User: The target is a NUDIX hydrolase from Priestia megaterium.

Target sequence: MQGKTMITKVMAYITRFNGHHTELLVYKHKDYPEAGVQVPAGTVEEGETIEEALYREIKEESGLMEFLSVTKLKTYVYHHEGKSQYHERHVFHLEIKEEPAERWEYKVNSKGEDAGLIFSYYWALFKLFPN

Starting minibinder: QSDEDLSEEEKKERDKELNVFVDKLFENFKSVAKGGGEDFVEEDIELPFDLFYLLAKRYGVPKEVIEKARKIFEGLVEEYRR

Folding the sequences together gives this model.
């Protein structure tokens, strides 16, 4: 890793609990369905802490701002073959405080590669065995 | 719903259901969300269980069930990497 570019990334698994089931917030690109199902994620900018970047990316990509809890799940490094970079990924769980719509579209409000894309959000069931 | 509250027949049925559950969690990983438009990387393979583990502890899944699920998941990961 010394002498190589290291990019620090954040990734957010946002859940809600409806009293019976846990659901995970996911999105698809409206205009690029081949990109698959994704969660909010992005690059930590110069001058930001990891948590500042986490909240900024979530807001820019979904509009969500209020959470009941935030917990680190994992940090790991991998080599991104396509960009010849090392990525340090910080993955978080967040429990949502807001009550957004069951589905919504959000126009990404950032200056990065995702600027102007439309993310179609929905809740995917994430069962916790047998409760 | 810990082991000490279950008959042997009940434990067998729960363990069978647990295997099916963990198999589905592992099998569905690539269809669950990935971050930032990036392709799946091998380091992502544990994320579904990491999320399950956090939430299962938070919402009161018995410790014994969680640990059995971990062993099942670890076995699946090991088979995947062979």
């Amino acid at each position: 890793m010394q002498g190589k570019t290291m990019i620090t990334k954040v990734m957010a698994y946002i859940t809600r609990f409806n009293g019976h089931h846990t659901e995970l917030l996911v999105y698809k690109h409206k205009d690029y369905p081949e990109a698959g199902v994704q969660v909010p994620a992005g690059t930590v900018e110069e001058g930001e802490t990891i948590e500042e970047a986490l909240y900024r990316e979530i807001k820019e990509e979904s509009g969500l701002m209020e959470f009941l809890s935030v917990t680190k799940l994992k940090t790991y490094v991998y080599h991104h073959e396509g960009k010849s970079q090392y990525h340090e990924r910080h993955v978080f769980h967040l429990e949502i405080k807001e009550e957004p719509a069951e589905r919504w579209e959000y126009k990404v409000n950032s200056k990065g590669e995702d600027a102007g894309l439309i993310f179609s959000y929905y809740w995917a069931l994430f069962k916790l065995f047998p409760n | 719903q810990s082991d000490e509250d279950l008959s042997e027949e009940e434990k067998k049925e729960r363990d069978k259901e647990l295997n099916v559950f963990v198999d589905k969690l592992f099998e569905n990983f690539k269809s669950v969300a990935k971050g930032g438009g990036e392709d799946f990387v091998e380091e992502d393979i544990e994320l579904p269980f990491d999320l399950f583990y956090l939430l299962a502890k938070r919402y009161g899944v018995p410790k014994e069930v969680i640990e059995k699920a971990r062993k099942i998941f670890e076995g699946l990961v090991e088979e995947y990497r062979r």

Advisor: All structures and outcomes here are computational predictions, and none comes from an experiment.

User: The first step is Phe40Glu, at a binder loop position with no steady target contact. What happens?

Advisor: Predicted affinity decreases, so the starting design remains the running best. Glu40 only grazes target Tyr78, and binder Glu46 loses its salt bridge to target Lys74. Another charge may unsettle this already acidic loop.

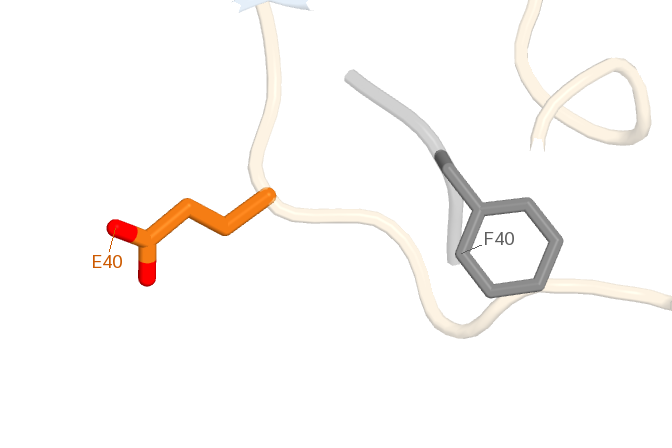
Phe40Glu, with the old binder overlaid on the new pose; close-ups show old side chains in gray, new ones in orange and any nearby target residues in blue. These views use one predicted model apiece and draw its polar contacts as dashes; the text counts only contacts that most of the models share.

User: In that loop, the backbone of Gly37 hydrogen-bonds to target Gln38. What about Gly37Asp?

Advisor: The prediction is about level, and the mutation is dropped. Asp37 makes no lasting contact, but binder Gly36 takes over the bond, which may compensate.

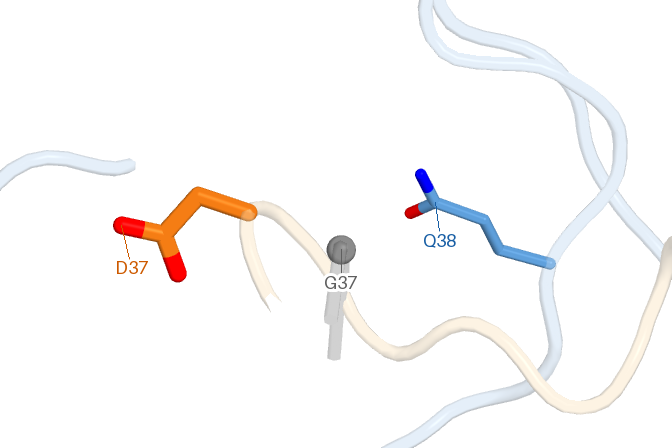
Gly37Asp with target Gln38.

User: Ala56, in the binder's second helix, just brushes target Leu128. How does Ala56Leu fare?

Advisor: It comes out far behind in the prediction. Leu56 rests against Leu128, but binder Leu55 loses target His93 and Leu128, and binder Tyr59 loses its hydrogen bond to target Glu95. The added bulk probably displaces its neighbors.

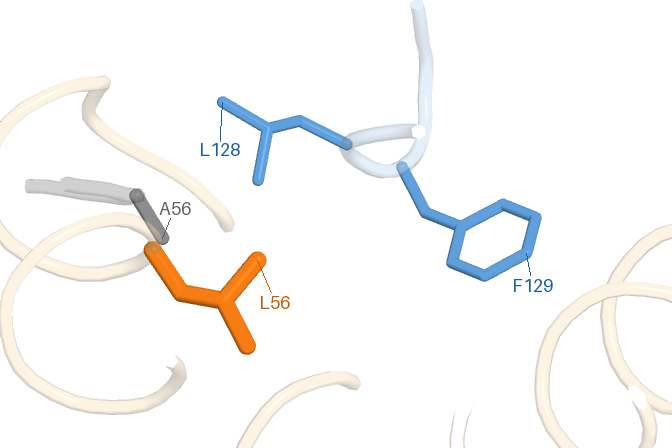
Ala56Leu with target Leu128 and Phe129.

User: And Arg14Met, in the first helix, where the arginine has no steady target partner?

Advisor: Predicted affinity hardly moves, so Arg14 stays. Methionine only skims target Phe129, apparently too lightly to matter.

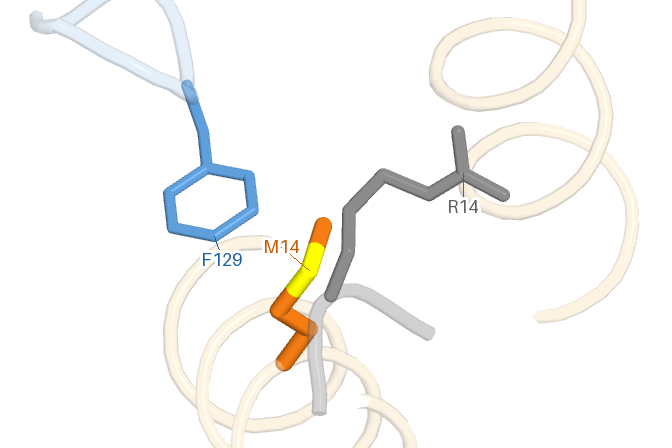
Arg14Met with target Phe129.

User: Glu43, in the second helix, lies against target Tyr76 and Tyr78. What does Glu43Val do?

Advisor: It lowers predicted affinity. Valine scarcely reaches Tyr76, and binder Asp44 loses its salt bridge to target Arg89. A short, branched side chain probably cannot span these rings, and it suits a helix less well.

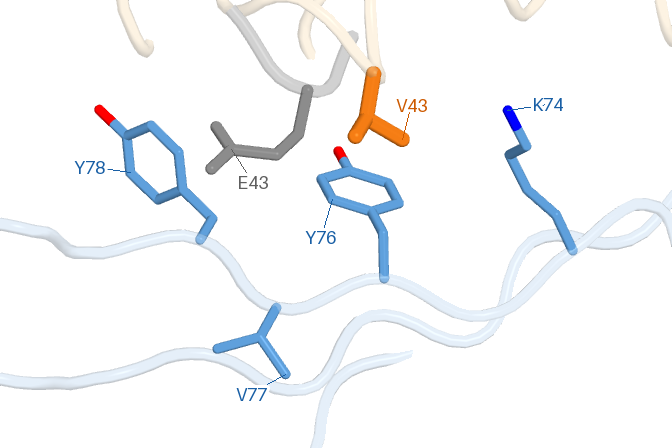
Glu43Val with target Lys74, Tyr76, Val77 and Tyr78.

User: Further along that helix, Phe52 contacts target Phe126 and Leu128. What about Phe52Met?

Advisor: This one falls behind in the prediction. Methionine keeps Phe126 but not Leu128, and binder Tyr59 loses target Phe17. A flexible chain may fill this hydrophobic patch less well than a flat ring.

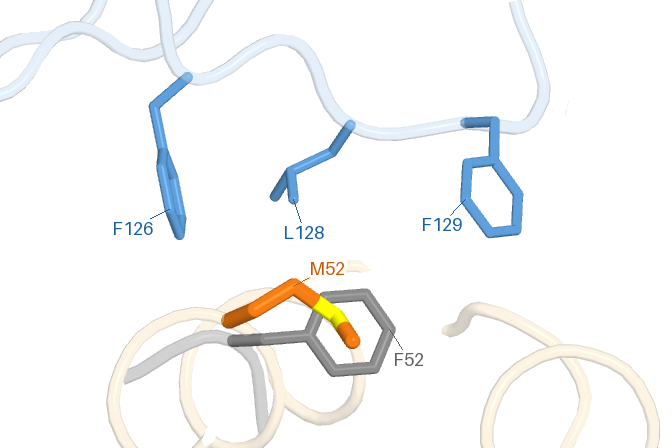
Phe52Met with target Phe126, Leu128 and Phe129.

User: Does Gln1Gly matter, at a binder terminus with no steady target contact?

Advisor: Predicted affinity is essentially unchanged, and Gln1 stays. Glycine finds no partner either.

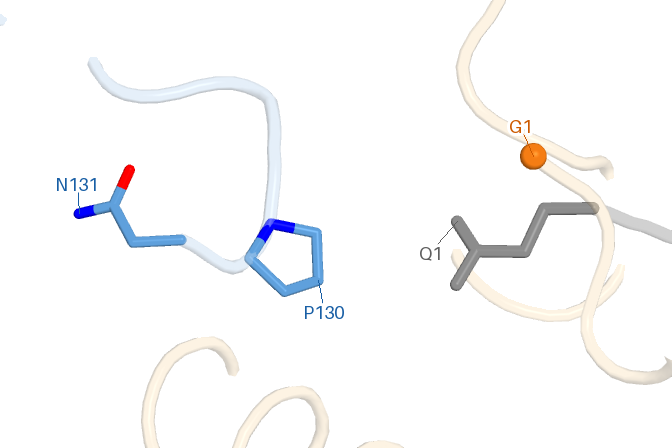
Gln1Gly with target Pro130 and Asn131.

User: Leu47, in the second helix, sits against target Tyr13, Lys74 and Val91. How does Leu47Ala do?

Advisor: Predicted affinity drops sharply. Alanine retains only Val91, and binder Leu54 loses target Thr71 and Leu73. Leucine's bulk likely seats the helix on these target strands.

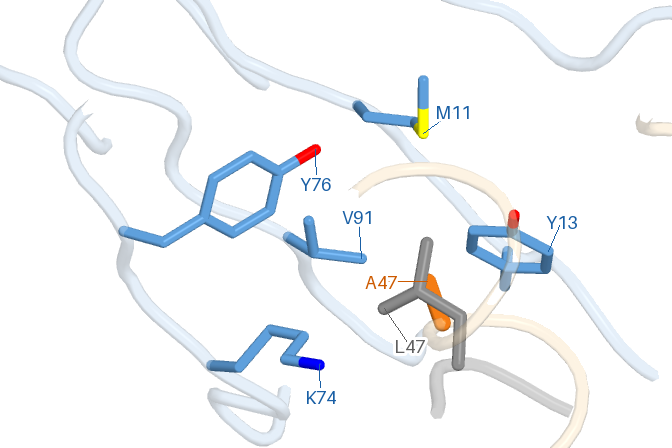
Leu47Ala with target Met11, Tyr13, Lys74, Tyr76 and Val91.

User: Next is Gly60Ala, in the loop after that helix, where glycine has no stable target contact.

Advisor: The two are about even in the prediction, so Gly60 remains. The added methyl group finds nothing to hold on the target.

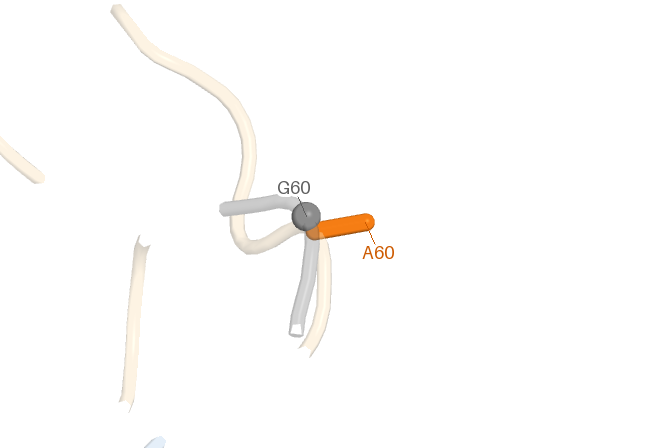
Gly60Ala, with no target residue close enough to draw.

User: Asn28, in the first helix, also lacks a steady partner. What does Asn28Leu bring?

Advisor: Predicted affinity increases, making this the running best. Leu28 meets target Val37, binder Val32 reaches target Val39, and binder Glu17 forms a salt bridge with target Lys127, although binder Gly37 loses its hydrogen bond. A nonpolar side chain facing a nonpolar surface plausibly draws this helix in.

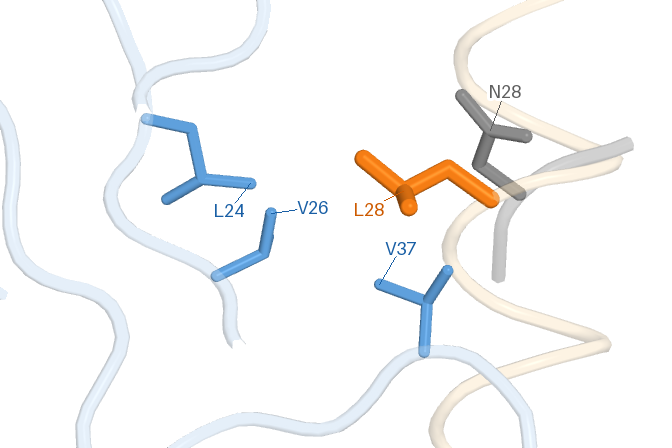
Asn28Leu, with the old binder overlaid on the new pose, and target Leu24, Val26 and Val37.

User: With Leu28 in place, Phe40 still has no steady target contact. How does Phe40Glu fare now?

Advisor: It lands far behind the running best in the prediction. Glu40 again grazes target Tyr78, while binder Glu38, Asp44 and Glu46 lose salt bridges to target Lys9, Arg89 and Lys74, respectively. Phenylalanine may help shape the loop, or the extra charge may distort it.

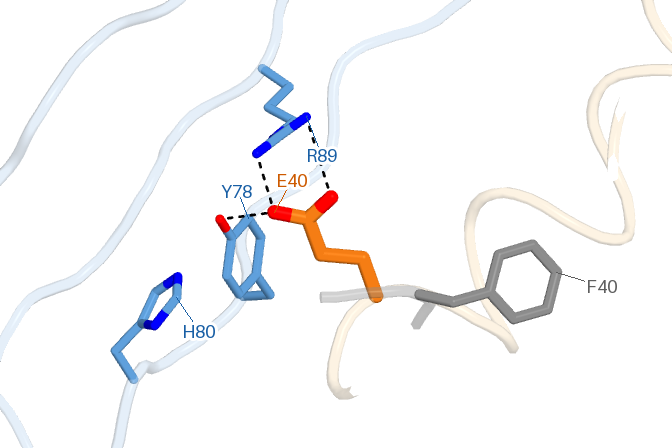
Phe40Glu with target Tyr78, His80 and Arg89.

User: Leu25, in the first helix, touches target Phe126. What about Leu25Trp?

Advisor: Predicted affinity holds about steady, so Leu25 stays. Tryptophan keeps Phe126 and adds target Leu24, but binder Leu51 loses Phe126 and binder Leu55 loses target His93. Gains and losses seem to cancel.

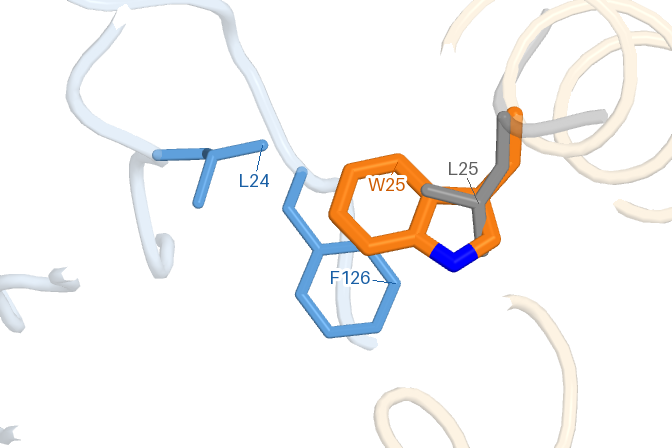
Leu25Trp with target Leu24 and Phe126.

User: And Val41Ile, where the loop valine leans on target Tyr76 and Tyr78?

Advisor: The prediction barely changes, and valine is retained. Isoleucine meets the same rings, so its extra carbon seems to add little.

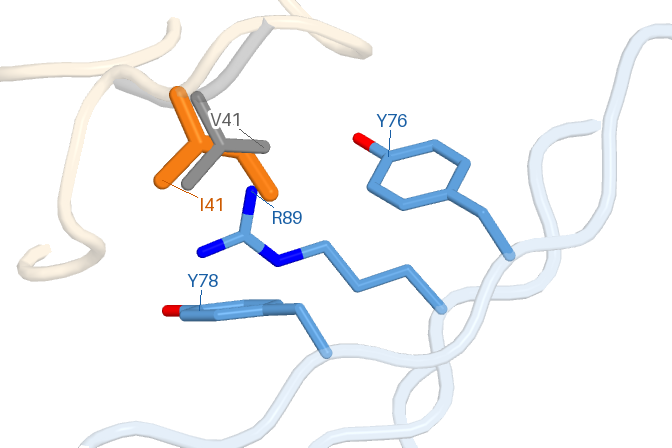
Val41Ile with target Tyr76, Tyr78 and Arg89.

User: Val61, in the loop after the second helix, contacts target Leu128 and Pro130. How does Val61Tyr compare?

Advisor: It roughly ties in the prediction and is not kept. Tyrosine lies against target Leu128 and Phe129 and hydrogen-bonds to their backbone. Binder Phe21 loses Phe129 and binder Leu55 loses target His93, perhaps offsetting those bonds.

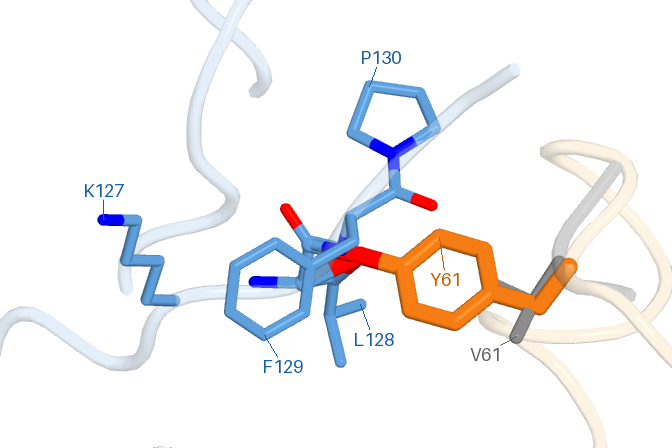
Val61Tyr with target Lys127, Leu128, Phe129 and Pro130.

User: Leu51, midway along the second helix, touches target Leu73, His93 and Phe126. What does Leu51Val do?

Advisor: It causes a large decrease in predicted affinity. Valine keeps Leu73 and Phe126 and gains target Tyr13, but misses His93, while binder Glu38 and Glu46 lose salt bridges. The shorter side chain probably shifts how the helix sits.

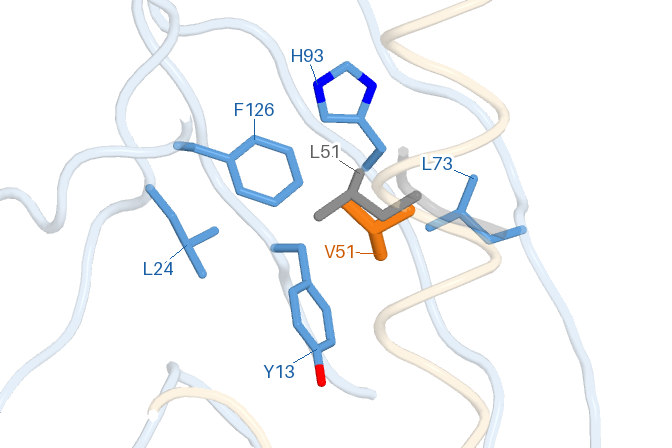
Leu51Val with target Tyr13, Leu24, Leu73, His93 and Phe126.

User: In the same helix, Glu46 forms a salt bridge with target Lys74. What about Glu46Asp?

Advisor: Predicted affinity stays much the same, and Glu46 is kept. The shorter aspartate hardly reaches Lys74, and binder Asp50 loses its bridge to it too, suggesting these charge pairs contribute little alone.

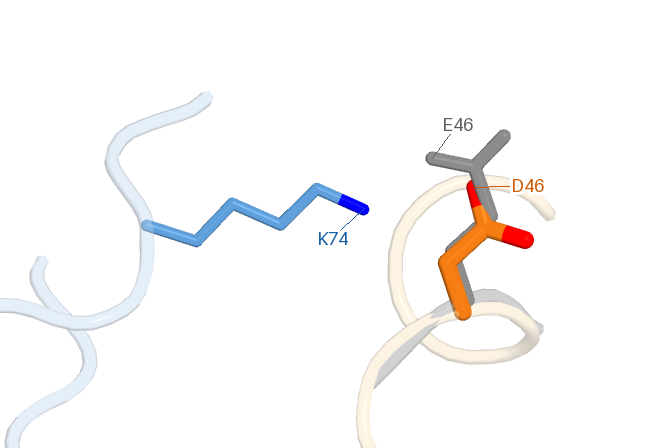
Glu46Asp with target Lys74.

User: Binder Phe52 still rests on target Phe126 and Leu128. How does Phe52Tyr do?

Advisor: It comes out ahead in the prediction and becomes the running best. Tyrosine keeps both partners, consistent with a ring suiting this patch. Elsewhere, binder Val32 gains target Met11, and binder Asp44 and Leu47 settle against target Tyr76. The hydroxyl shows no hydrogen bond to the target, so the contacts don't fully explain the gain.

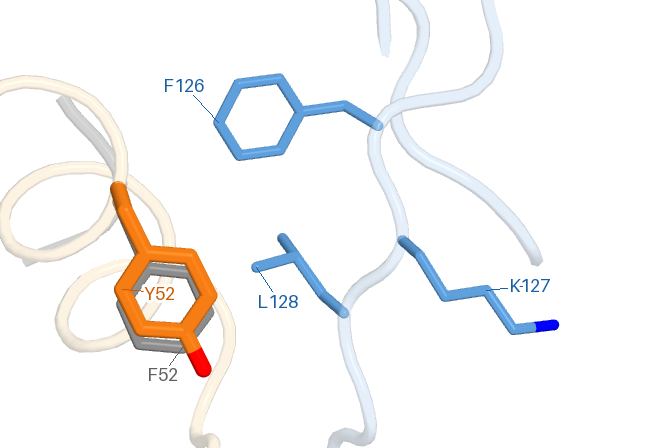
Phe52Tyr with target Phe126, Lys127 and Leu128.

User: Loop residue Gly37 now lightly touches target His80. What happens with Gly37Pro?

Advisor: Predicted affinity decreases, so glycine stays. Proline brushes target Tyr78, while binder Glu38 loses its hydrogen bond to target His87 and its salt bridge to target Arg89. Since aspartate was tolerated earlier, proline's rigid backbone is the likely problem.

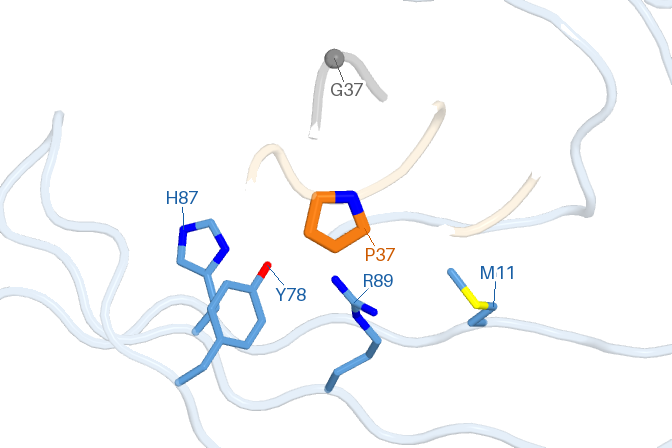
Gly37Pro, with the old binder overlaid on the new pose, and target Met11, Tyr78, His87 and Arg89.

User: Which design is best overall?

Advisor: The one carrying Asn28Leu and Phe52Tyr, which comes out ahead of the start and has a confidently predicted interface.

Final sequence: QSDEDLSEEEKKERDKELNVFVDKLFELFKSVAKGGGEDFVEEDIELPFDLYYLLAKRYGVPKEVIEKARKIFEGLVEEYRR

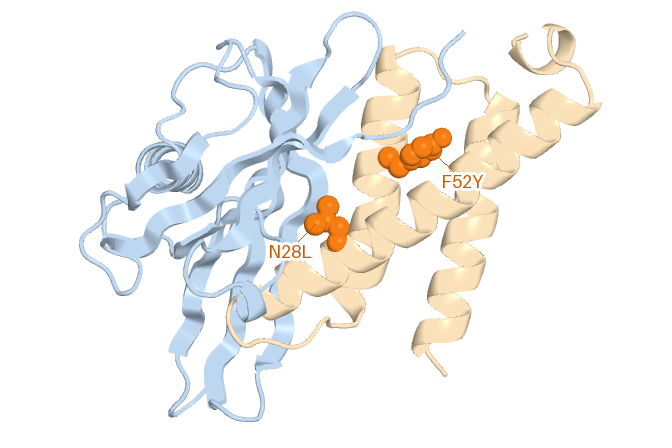
The final complex, with the target pale blue, the binder pale orange and the mutated side chains as orange spheres.

User: So what does this target want from a binder?

Advisor: The predictions favor a well-fitted hydrophobic face on the binder's second helix. Leu47 needs its reach to target Lys74, Tyr76 and Val91, and Leu51 to target Leu73, His93 and Phe126. Position 52 prefers an aromatic ring against target Phe126 and Leu128, with tyrosine ahead. Binder Leu54, Leu55 and Tyr59 extend this face, though no step tests them. On the first helix, leucine at 28 suits target Val26 and Val37.

Among polar contacts, the predictions favor keeping binder Glu43 against target Tyr76, and a loop that lets binder Glu38 and Asp44 reach target Arg89. They disfavor shortening Leu47 or Leu51, enlarging Ala56 to leucine, and placing proline at 37 or glutamate at 40. Larger side chains at binder positions 25, 41 and 61 are tolerated but bring no predicted gain.